# Fitting a minibinder to an acyl carrier protein

The surface covered by this minibinder was a helix and its flanking loops on a putative acyl carrier protein from bacteria. Hydrophobic side chains lay along the helix, with polar and charged groups around them.

Target sequence: MELHERLEALFREVFDDERLVLTDETTARDISKWDSLAHINLMFSLEQAFGVRFKGNELADMKNIGELKAFLQAQQLR

The starting binder, 81 residues in three helices: SLRRFRGKVREFRKVLRDFLESGDISEENSEAANREMDEGVETAKRAPEDPELARQAQETSRLIDGIVSKFNALQAAAANN

This is the structural model for those sequences.
């Protein structure tokens, strides 16, 4: 499964929204259910699914999904 | 029950403390999550009176369980390294 599709499925599960659509330009403000609990749940879900570890505000500092995809791709190349 | 919900909140606050101390979340995110826990406890207190509040409390309970479970799995993986 392609990275974008994996992220979309993961976001749909975390935010309990099977109709959620991600684009590279999607931001946290575009997802109304992205509160503090959802953020922590998403962070852990990403770490578990992709074998990555976020430090400090790394996830929160990403401007959009495109930056998250670039981060995840960089981790897989290492 | 309210007692069971408070126990879950207590476990969640332990997770938040570990994250804050390790630098995995900011103070702002930790404070916001603790405020959401305070609100969740108030919702759980009122759940017997209101089916919608009961549904909200159940949803929060599932989120807490999921977060704590993921945290424990990640900690177990780290301990084996």
């Amino acid at each position: 499964m392609e990275l974008h599709e994996r992220l979309e499925a993961l976001f749909r599960e975390v935010f309990d929204d099977e109709r959620l659509v991600l684009t590279d330009e999607t931001t946290a403000r575009d997802i109304s259910k992205w509160d503090s609990l959802a953020h922590i749940n998403l962070m852990f879900s990403l770490e578990q699914a992709f074998g990555v570890r976020f430090k400090g505000n790394e996830l929160a500092d990403m401007k959009n999904i495109g930056e998250l995809k670039a981060f995840l791709q960089a981790q897989q190349l290492r | 029950s309210l007692r069971r919900f408070r126990g879950k909140v207590r476990e969640f606050r332990k997770v938040l403390r570990d994250f804050l101390e390790s630098g995995d979340i900011s103070e702002e995110n930790s404070e916001a999550a603790n405020r959401e826990m305070d609100e969740g406890v108030e919702t759980a207190k009122r759940a017997p009176e209101d089916p919608e509040l009961a549904r909200q409390a159940q949803e929060t309970s599932r989120l807490i369980d999921g977060i704590v479970s993921k945290f424990n799995a990640l900690q177990a993986a780290a301990a084996n390294n």

At each step, a script made one or two mutations in the running best binder, and only improvements were carried forward. All structures and changes in binding were computational predictions, unconfirmed by measurement.

## Step 1: Alanine in place of Ser26, phenylalanine in place of Ile67

The binder's Ser26, in a loop, hydrogen-bonded to target Asn57, while Ile67 on helix 3 rested against target Ile40, Asn41 and Phe44. The variant underperformed in silico and could not be placed reliably on the target. A lost hydrogen bond or an oversized ring could have been responsible.

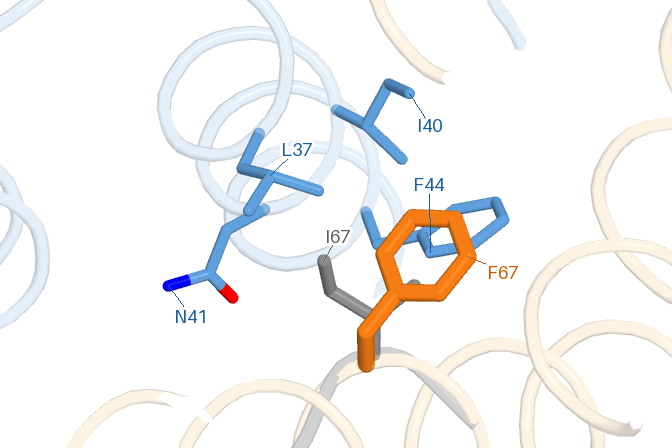
Phenylalanine (orange) in place of Ile67 (gray), laid onto the earlier pose beside target Leu37, Ile40, Asn41 and Phe44 (blue). In every panel, a dashed line is a polar contact in that particular model; a bond that most other predictions lack is treated as absent in the text.

## Step 2: Leucine in place of Asn29

Asn29, on binder helix 2, only grazed target Ser36, His39 and Asn57. The modelled interaction got stronger, and the mutation was kept. Leucine settled against target Ser36, His39 and Ile40, probably covering this partly hydrophobic patch better than a polar amide could.

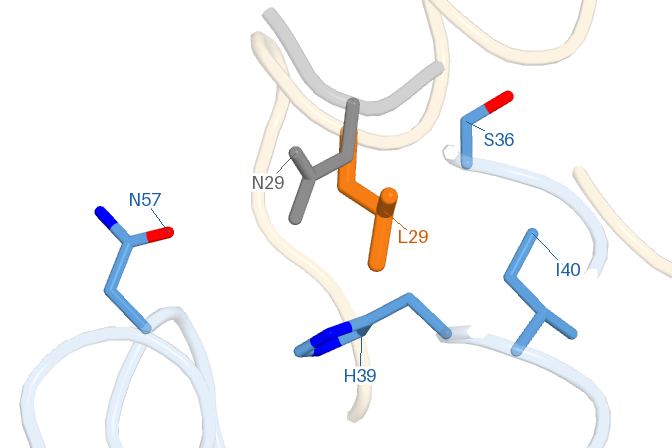
Leucine in place of Asn29, near target Ser36, His39, Ile40 and Asn57.

## Step 3: Asparagine in place of Lys70

From binder helix 3, Lys70 hydrogen-bonded to target Asn41 and lay against Phe44 and Ser45. Asparagine underperformed in silico, leaving the binder's position uncertain. It was probably too short to imitate lysine, whose carbon chain can pack while its tip forms a hydrogen bond.

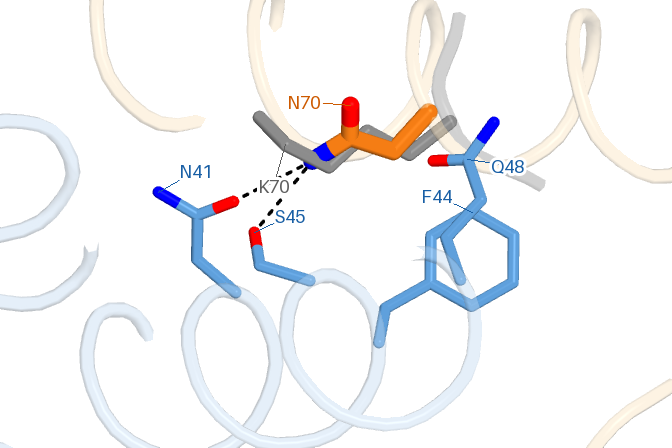
Asparagine in place of Lys70, near target Asn41, Phe44 and Ser45.

## Step 4: Arginine in place of Leu74

A turn further along, the binder's Leu74 touched target Phe44 and Gln48. Predicted binding was about the same, so leucine stayed. Arginine packed against target Phe44 and Arg53 and formed a salt bridge with Glu47. Repulsion from Arg53 may have offset that gain, as may lost contacts between binder Val15 and target Phe44, and binder Phe19 and target Met43.

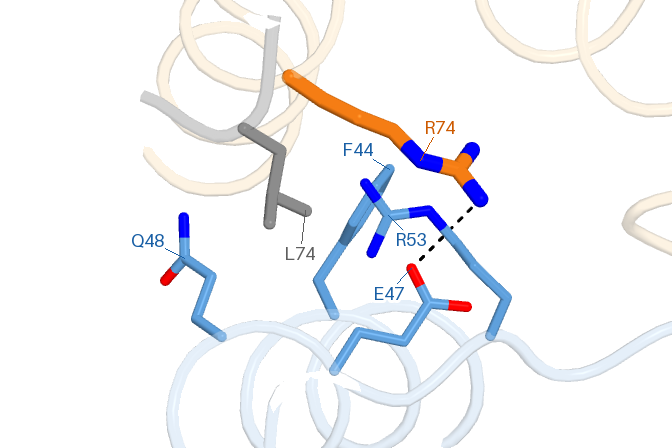
Arginine in place of Leu74, near target Phe44, Glu47 and Arg53.

## Step 5: Alanine in place of Gly66

Gly66, on binder helix 3, had no consistent contact with the target. Alanine performed similarly in silico and was not kept. Its methyl group just brushed target Asn41, apparently too lightly to matter.

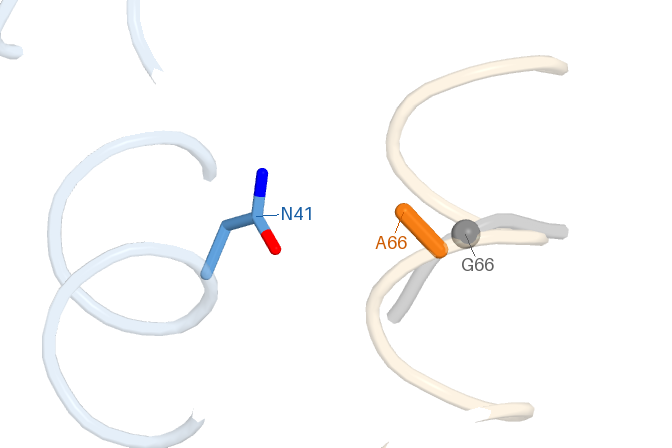
Alanine in place of Gly66, near target Asn41.

## Step 6: Proline in place of Glu36

Glu36, on binder helix 2, hydrogen-bonded to the backbone and side chain of target Ser36 and touched Leu37, close to the like-charged Asp35. The modelled interaction became much weaker, and no dependable arrangement emerged. Proline cannot reproduce those hydrogen bonds and may also have distorted the helix.

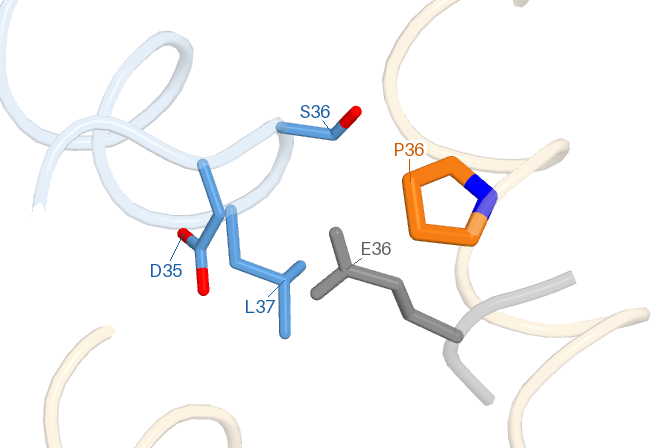
Proline in place of Glu36, near target Asp35, Ser36 and Leu37.

## Step 7: Tyrosine in place of Ile67

In the running best, Ile67 sat among target Leu37, Asn41 and Phe44. Tyrosine underperformed in silico, with no clear placement for the binder. The space seemed better suited to a compact aliphatic side chain than a ring, consistent with step 1.

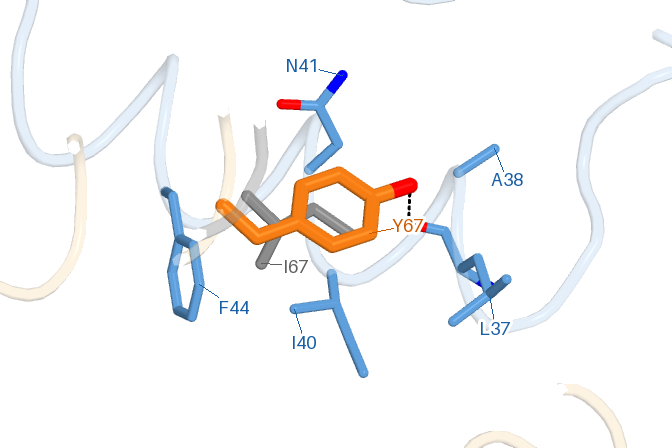
Tyrosine in place of Ile67, near target Leu37, Asn41 and Phe44.

## Step 8: Tryptophan in place of Glu36

The binder's Glu36 still hydrogen-bonded to target Ser36 and leaned on target Leu37. Tryptophan underperformed by a wide margin in silico, and the complex could not be modelled with confidence. Since tryptophan can sit in a helix, the loss of glutamate's hydrogen bonds was a plausible cause shared with proline.

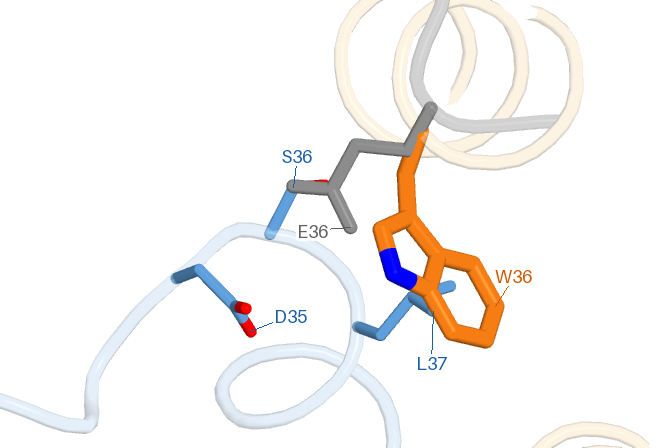
Tryptophan in place of Glu36, laid onto the earlier pose beside target Asp35, Ser36 and Leu37.

## Step 9: Methionine in place of Leu74

Binder Leu74 lay against target Phe44 and Gln48. With methionine, the modelled interaction held steady, and leucine was retained. Methionine kept the Phe44 contact while binder Lys70 picked up Gln48, which may explain the even trade.

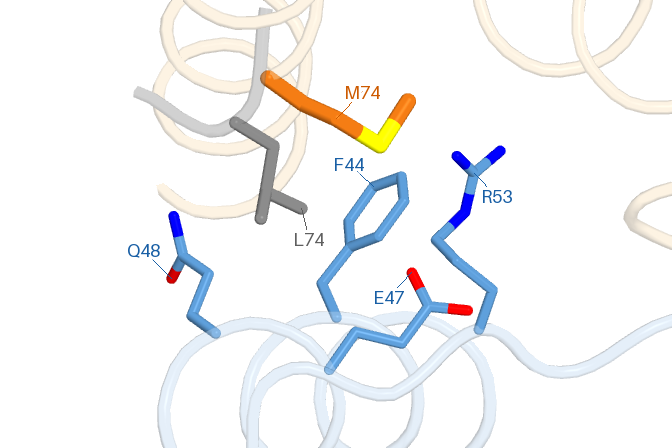
Methionine in place of Leu74, near target Phe44 and Gln48.

## Step 10: Leucine in place of Ser26

In the binder's loop, Ser26 touched target Gly56 and hydrogen-bonded to Asn57. Little changed in silico, so serine remained. Leucine packed against Asn57, and binder Leu63 reached target Asn41. The hydrogen bond appeared replaceable by packing.

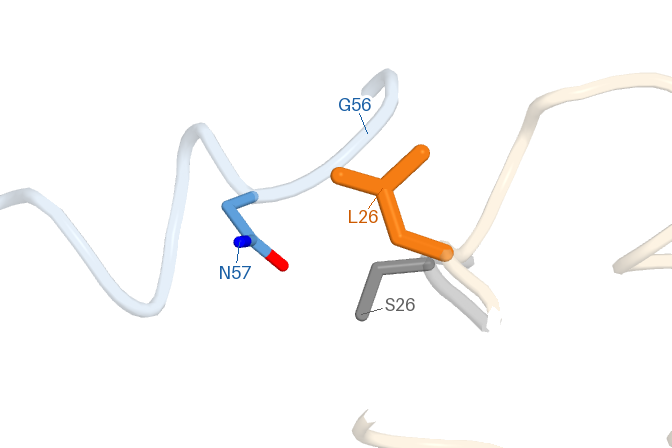
Leucine in place of Ser26, near target Gly56 and Asn57.

## Step 11: Leucine in place of Phe19, tyrosine in place of Phe71

Phe19 on binder helix 1 contacted target Met43 and Phe44, and Phe71 on helix 3 also met Phe44. The pair greatly outperformed the running best in silico, and both were kept.

Both new side chains touched target Phe44. Binder Leu63 gained contact with target Asn41, while binder Asp24 lost its salt bridge to target Lys55. The fit around Phe44 may have eased, but the contacts did not explain so large a gain, and neither mutation was tested alone.

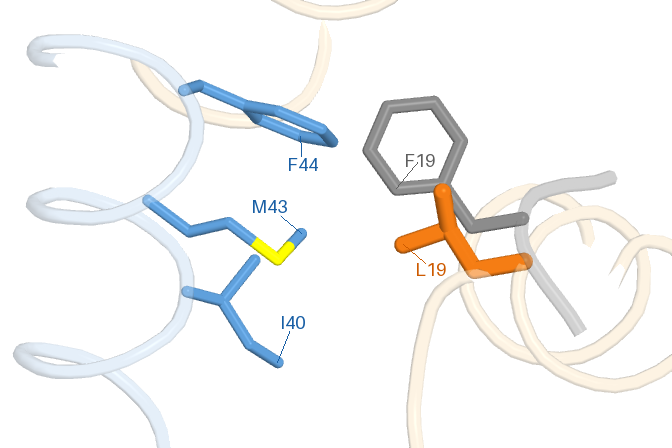
Leucine in place of Phe19, near target Ile40, Met43 and Phe44.

## Step 12: Leucine in place of Met37

Met37, on binder helix 2, rested on the target's Leu37. The modelled interaction strengthened, giving a new running best. The new leucine only skimmed that partner, but binder Glu36 gained packing against target Asp35 and Ser36, and binder Asp24 recovered its salt bridge. The benefit may therefore have been indirect.

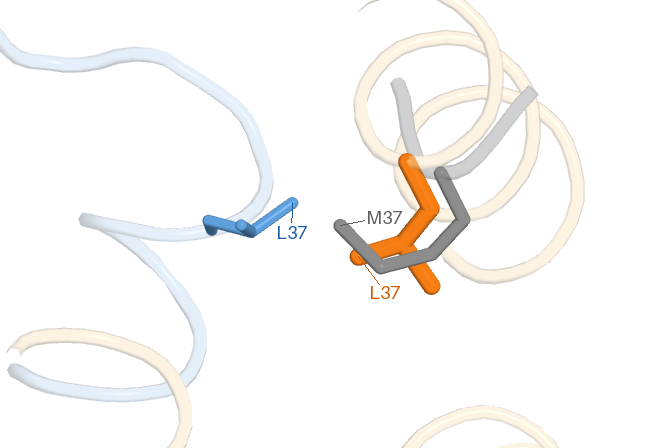
Leucine in place of binder Met37, near target Leu37.

## Step 13: Phenylalanine in place of Leu74

Binder Leu74 now contacted target Phe44, Glu47 and Gln48. Phenylalanine weakened the modelled interaction. It touched the same residues, but binder Lys70 lost contact with Gln48. A rigid ring may have been harder to accommodate than flexible arginine or methionine.

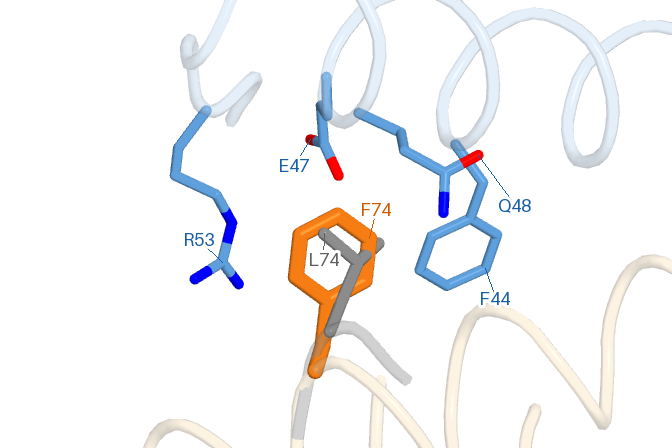
Phenylalanine in place of Leu74, near target Phe44, Glu47 and Gln48.

## Step 14: Asparagine in place of Ala32

Ala32, on binder helix 2, made only glancing contact with target Ser36. Asparagine outperformed it in silico and was carried forward. Its contact was just as faint, leaving the improvement unexplained.

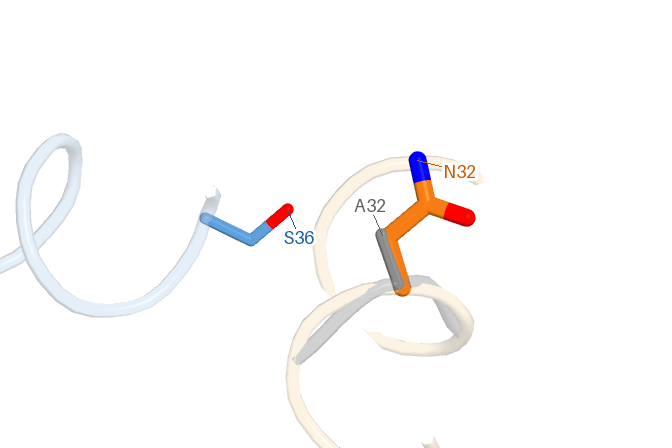
Asparagine in place of Ala32, near target Ser36.

## Step 15: Alanine in place of Asn32, glutamine in place of Glu36

Binder Asn32 grazed target Ser36. Binder Glu36 packed along target Asp35, Ser36 and Leu37, hydrogen-bonding to the backbone of the latter two and to the serine's side chain. Together, the mutations underperformed in silico.

Alanine still grazed Ser36. Glutamine kept the backbone bonds and gained a hydrogen bond to target Asp35, but lost the one to the serine's side chain. Contacts also shifted elsewhere, including around binder Asp24. Undoing step 14 could itself account for the decline, so glutamine's share was unclear.

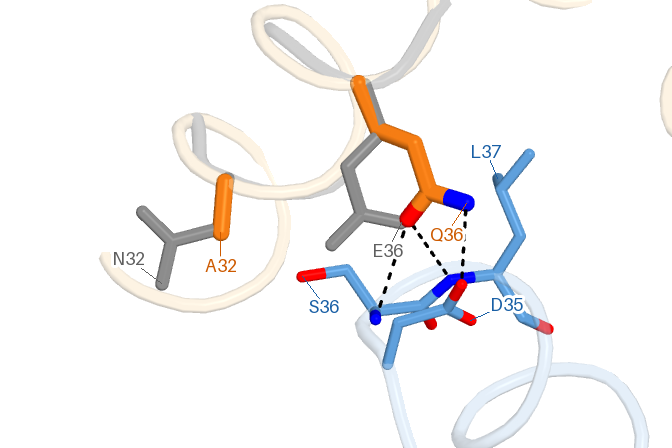
Glutamine in place of Glu36 and alanine in place of Asn32, near target Asp35, Ser36 and Leu37.

## Step 16: Glutamine in place of Leu29

The binder's Leu29 covered target Ser36, His39 and Ile40. The modelled interaction got weaker. Glutamine hydrogen-bonded to His39 but gave up the packing, suggesting again that this patch preferred a hydrophobic side chain to an amide.

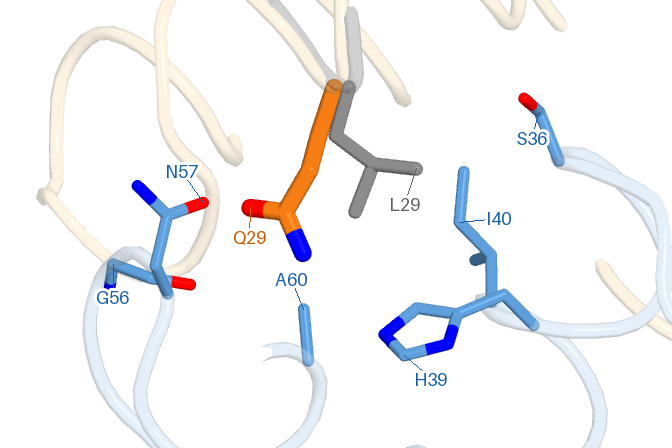
Glutamine in place of Leu29, near target Ser36, His39 and Ile40.

## Step 17: Isoleucine in place of Ala33, tryptophan in place of Leu63

Ala33 on binder helix 2 lightly touched target Ser36, Leu37 and Ile40, while Leu63 on helix 3 packed against target Leu37 and Asn41. In silico, this variant underperformed heavily.

Isoleucine met target Ser36 and Ile40, and tryptophan traded leucine's partners for target Ala38. Binder Leu29 lost target Ile40, and the two chains' Leu37 residues parted. Added bulk probably disturbed the fit, though neither mutation could be singled out.

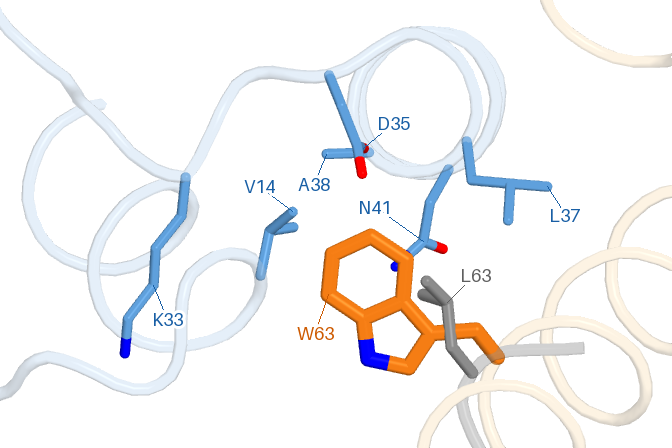
Tryptophan in place of Leu63, near target Leu37, Ala38 and Asn41.

## Step 18: Valine in place of Ser22, leucine in place of Ala33

Ser22 on binder helix 1 brushed target Lys55, and binder Ala33 skimmed target Ser36, Leu37 and Ile40. The result was roughly a tie in silico, and neither mutation was kept.

Valine remained marginal, whereas leucine packed against alanine's neighbours. Binder Phe12 and Ile67 gained target Ile40, but binder Leu29 lost it, and the Leu37 pair separated again. Gains and losses may have cancelled.

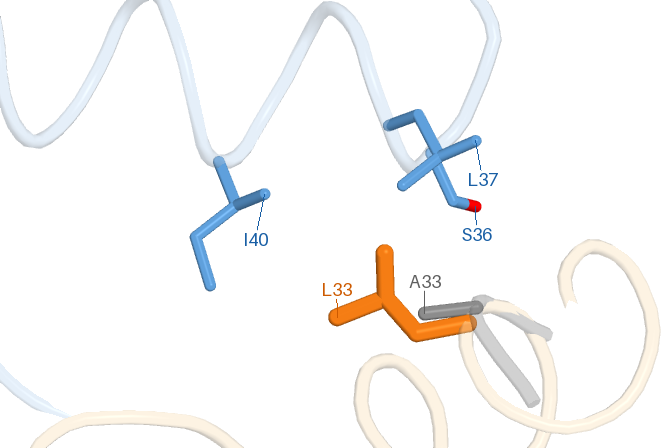
Leucine in place of Ala33, near target Ser36, Leu37 and Ile40.

## Step 19: Phenylalanine in place of Ala33

Binder Ala33 still sat just within reach of target Ser36, Leu37 and Ile40. Phenylalanine made the modelled interaction weaker. Its ring took over target Ser36, His39 and Ile40 from binder Leu29. Displacing that leucine probably cost more than binder Phe12, Leu16 and Leu19 gained by reaching Ile40.

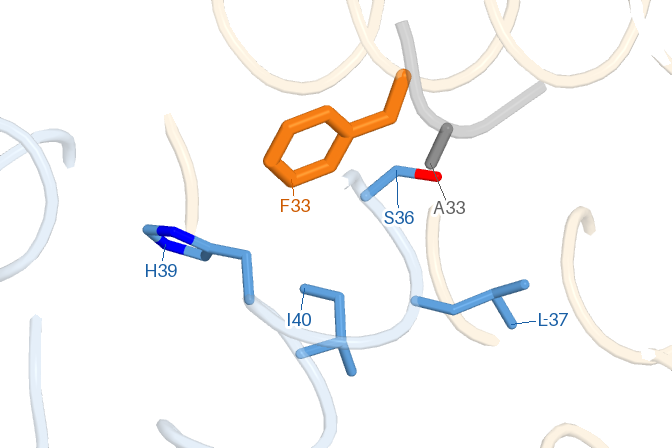
Phenylalanine in place of Ala33, near target Ser36, Leu37, His39 and Ile40.

## The overall best and what the target favored

The design from step 14 finished best, far outperforming the start in silico with a confidently predicted interface. It carried leucine in place of Phe19, Asn29 and Met37, asparagine in place of Ala32, and tyrosine in place of Phe71.

Final sequence: SLRRFRGKVREFRKVLRDLLESGDISEELSENANRELDEGVETAKRAPEDPELARQAQETSRLIDGIVSKYNALQAAAANN

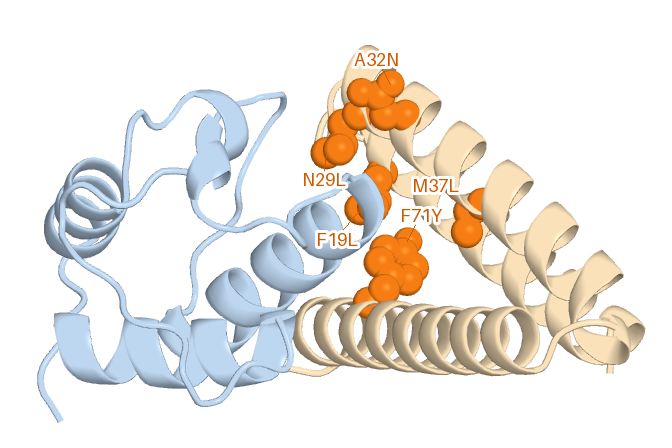
The final complex, with the target pale blue, the binder pale orange and side chains that differ from the start as orange spheres.

The predictions favored moderately sized hydrophobic side chains along the target helix. Binder Leu19, Ile67 and Leu74 joined Tyr71 around target Phe44, with Leu19 and Tyr71 supported only as a pair. Binder Leu29 covered target His39 and Ile40, while binder Phe12, Leu37 and Leu63 gathered around target Leu37.

Among polar residues, they favored binder Glu36 to accept hydrogen bonds at the start of the target helix, and the long Lys70 to reach target Asn41. Asparagine was preferred at binder position 32 for unclear reasons. The binder's loop met target Lys55, Gly56 and Asn57 through polar contacts, though its Ser26 was replaceable.

On the binder, the predictions argued against aromatic rings at positions 33, 67 and 74, amides at 29 and 70, and proline or tryptophan at 36. They generally favored preserving neighbouring contacts over adding bulk or a new polar bond at their expense.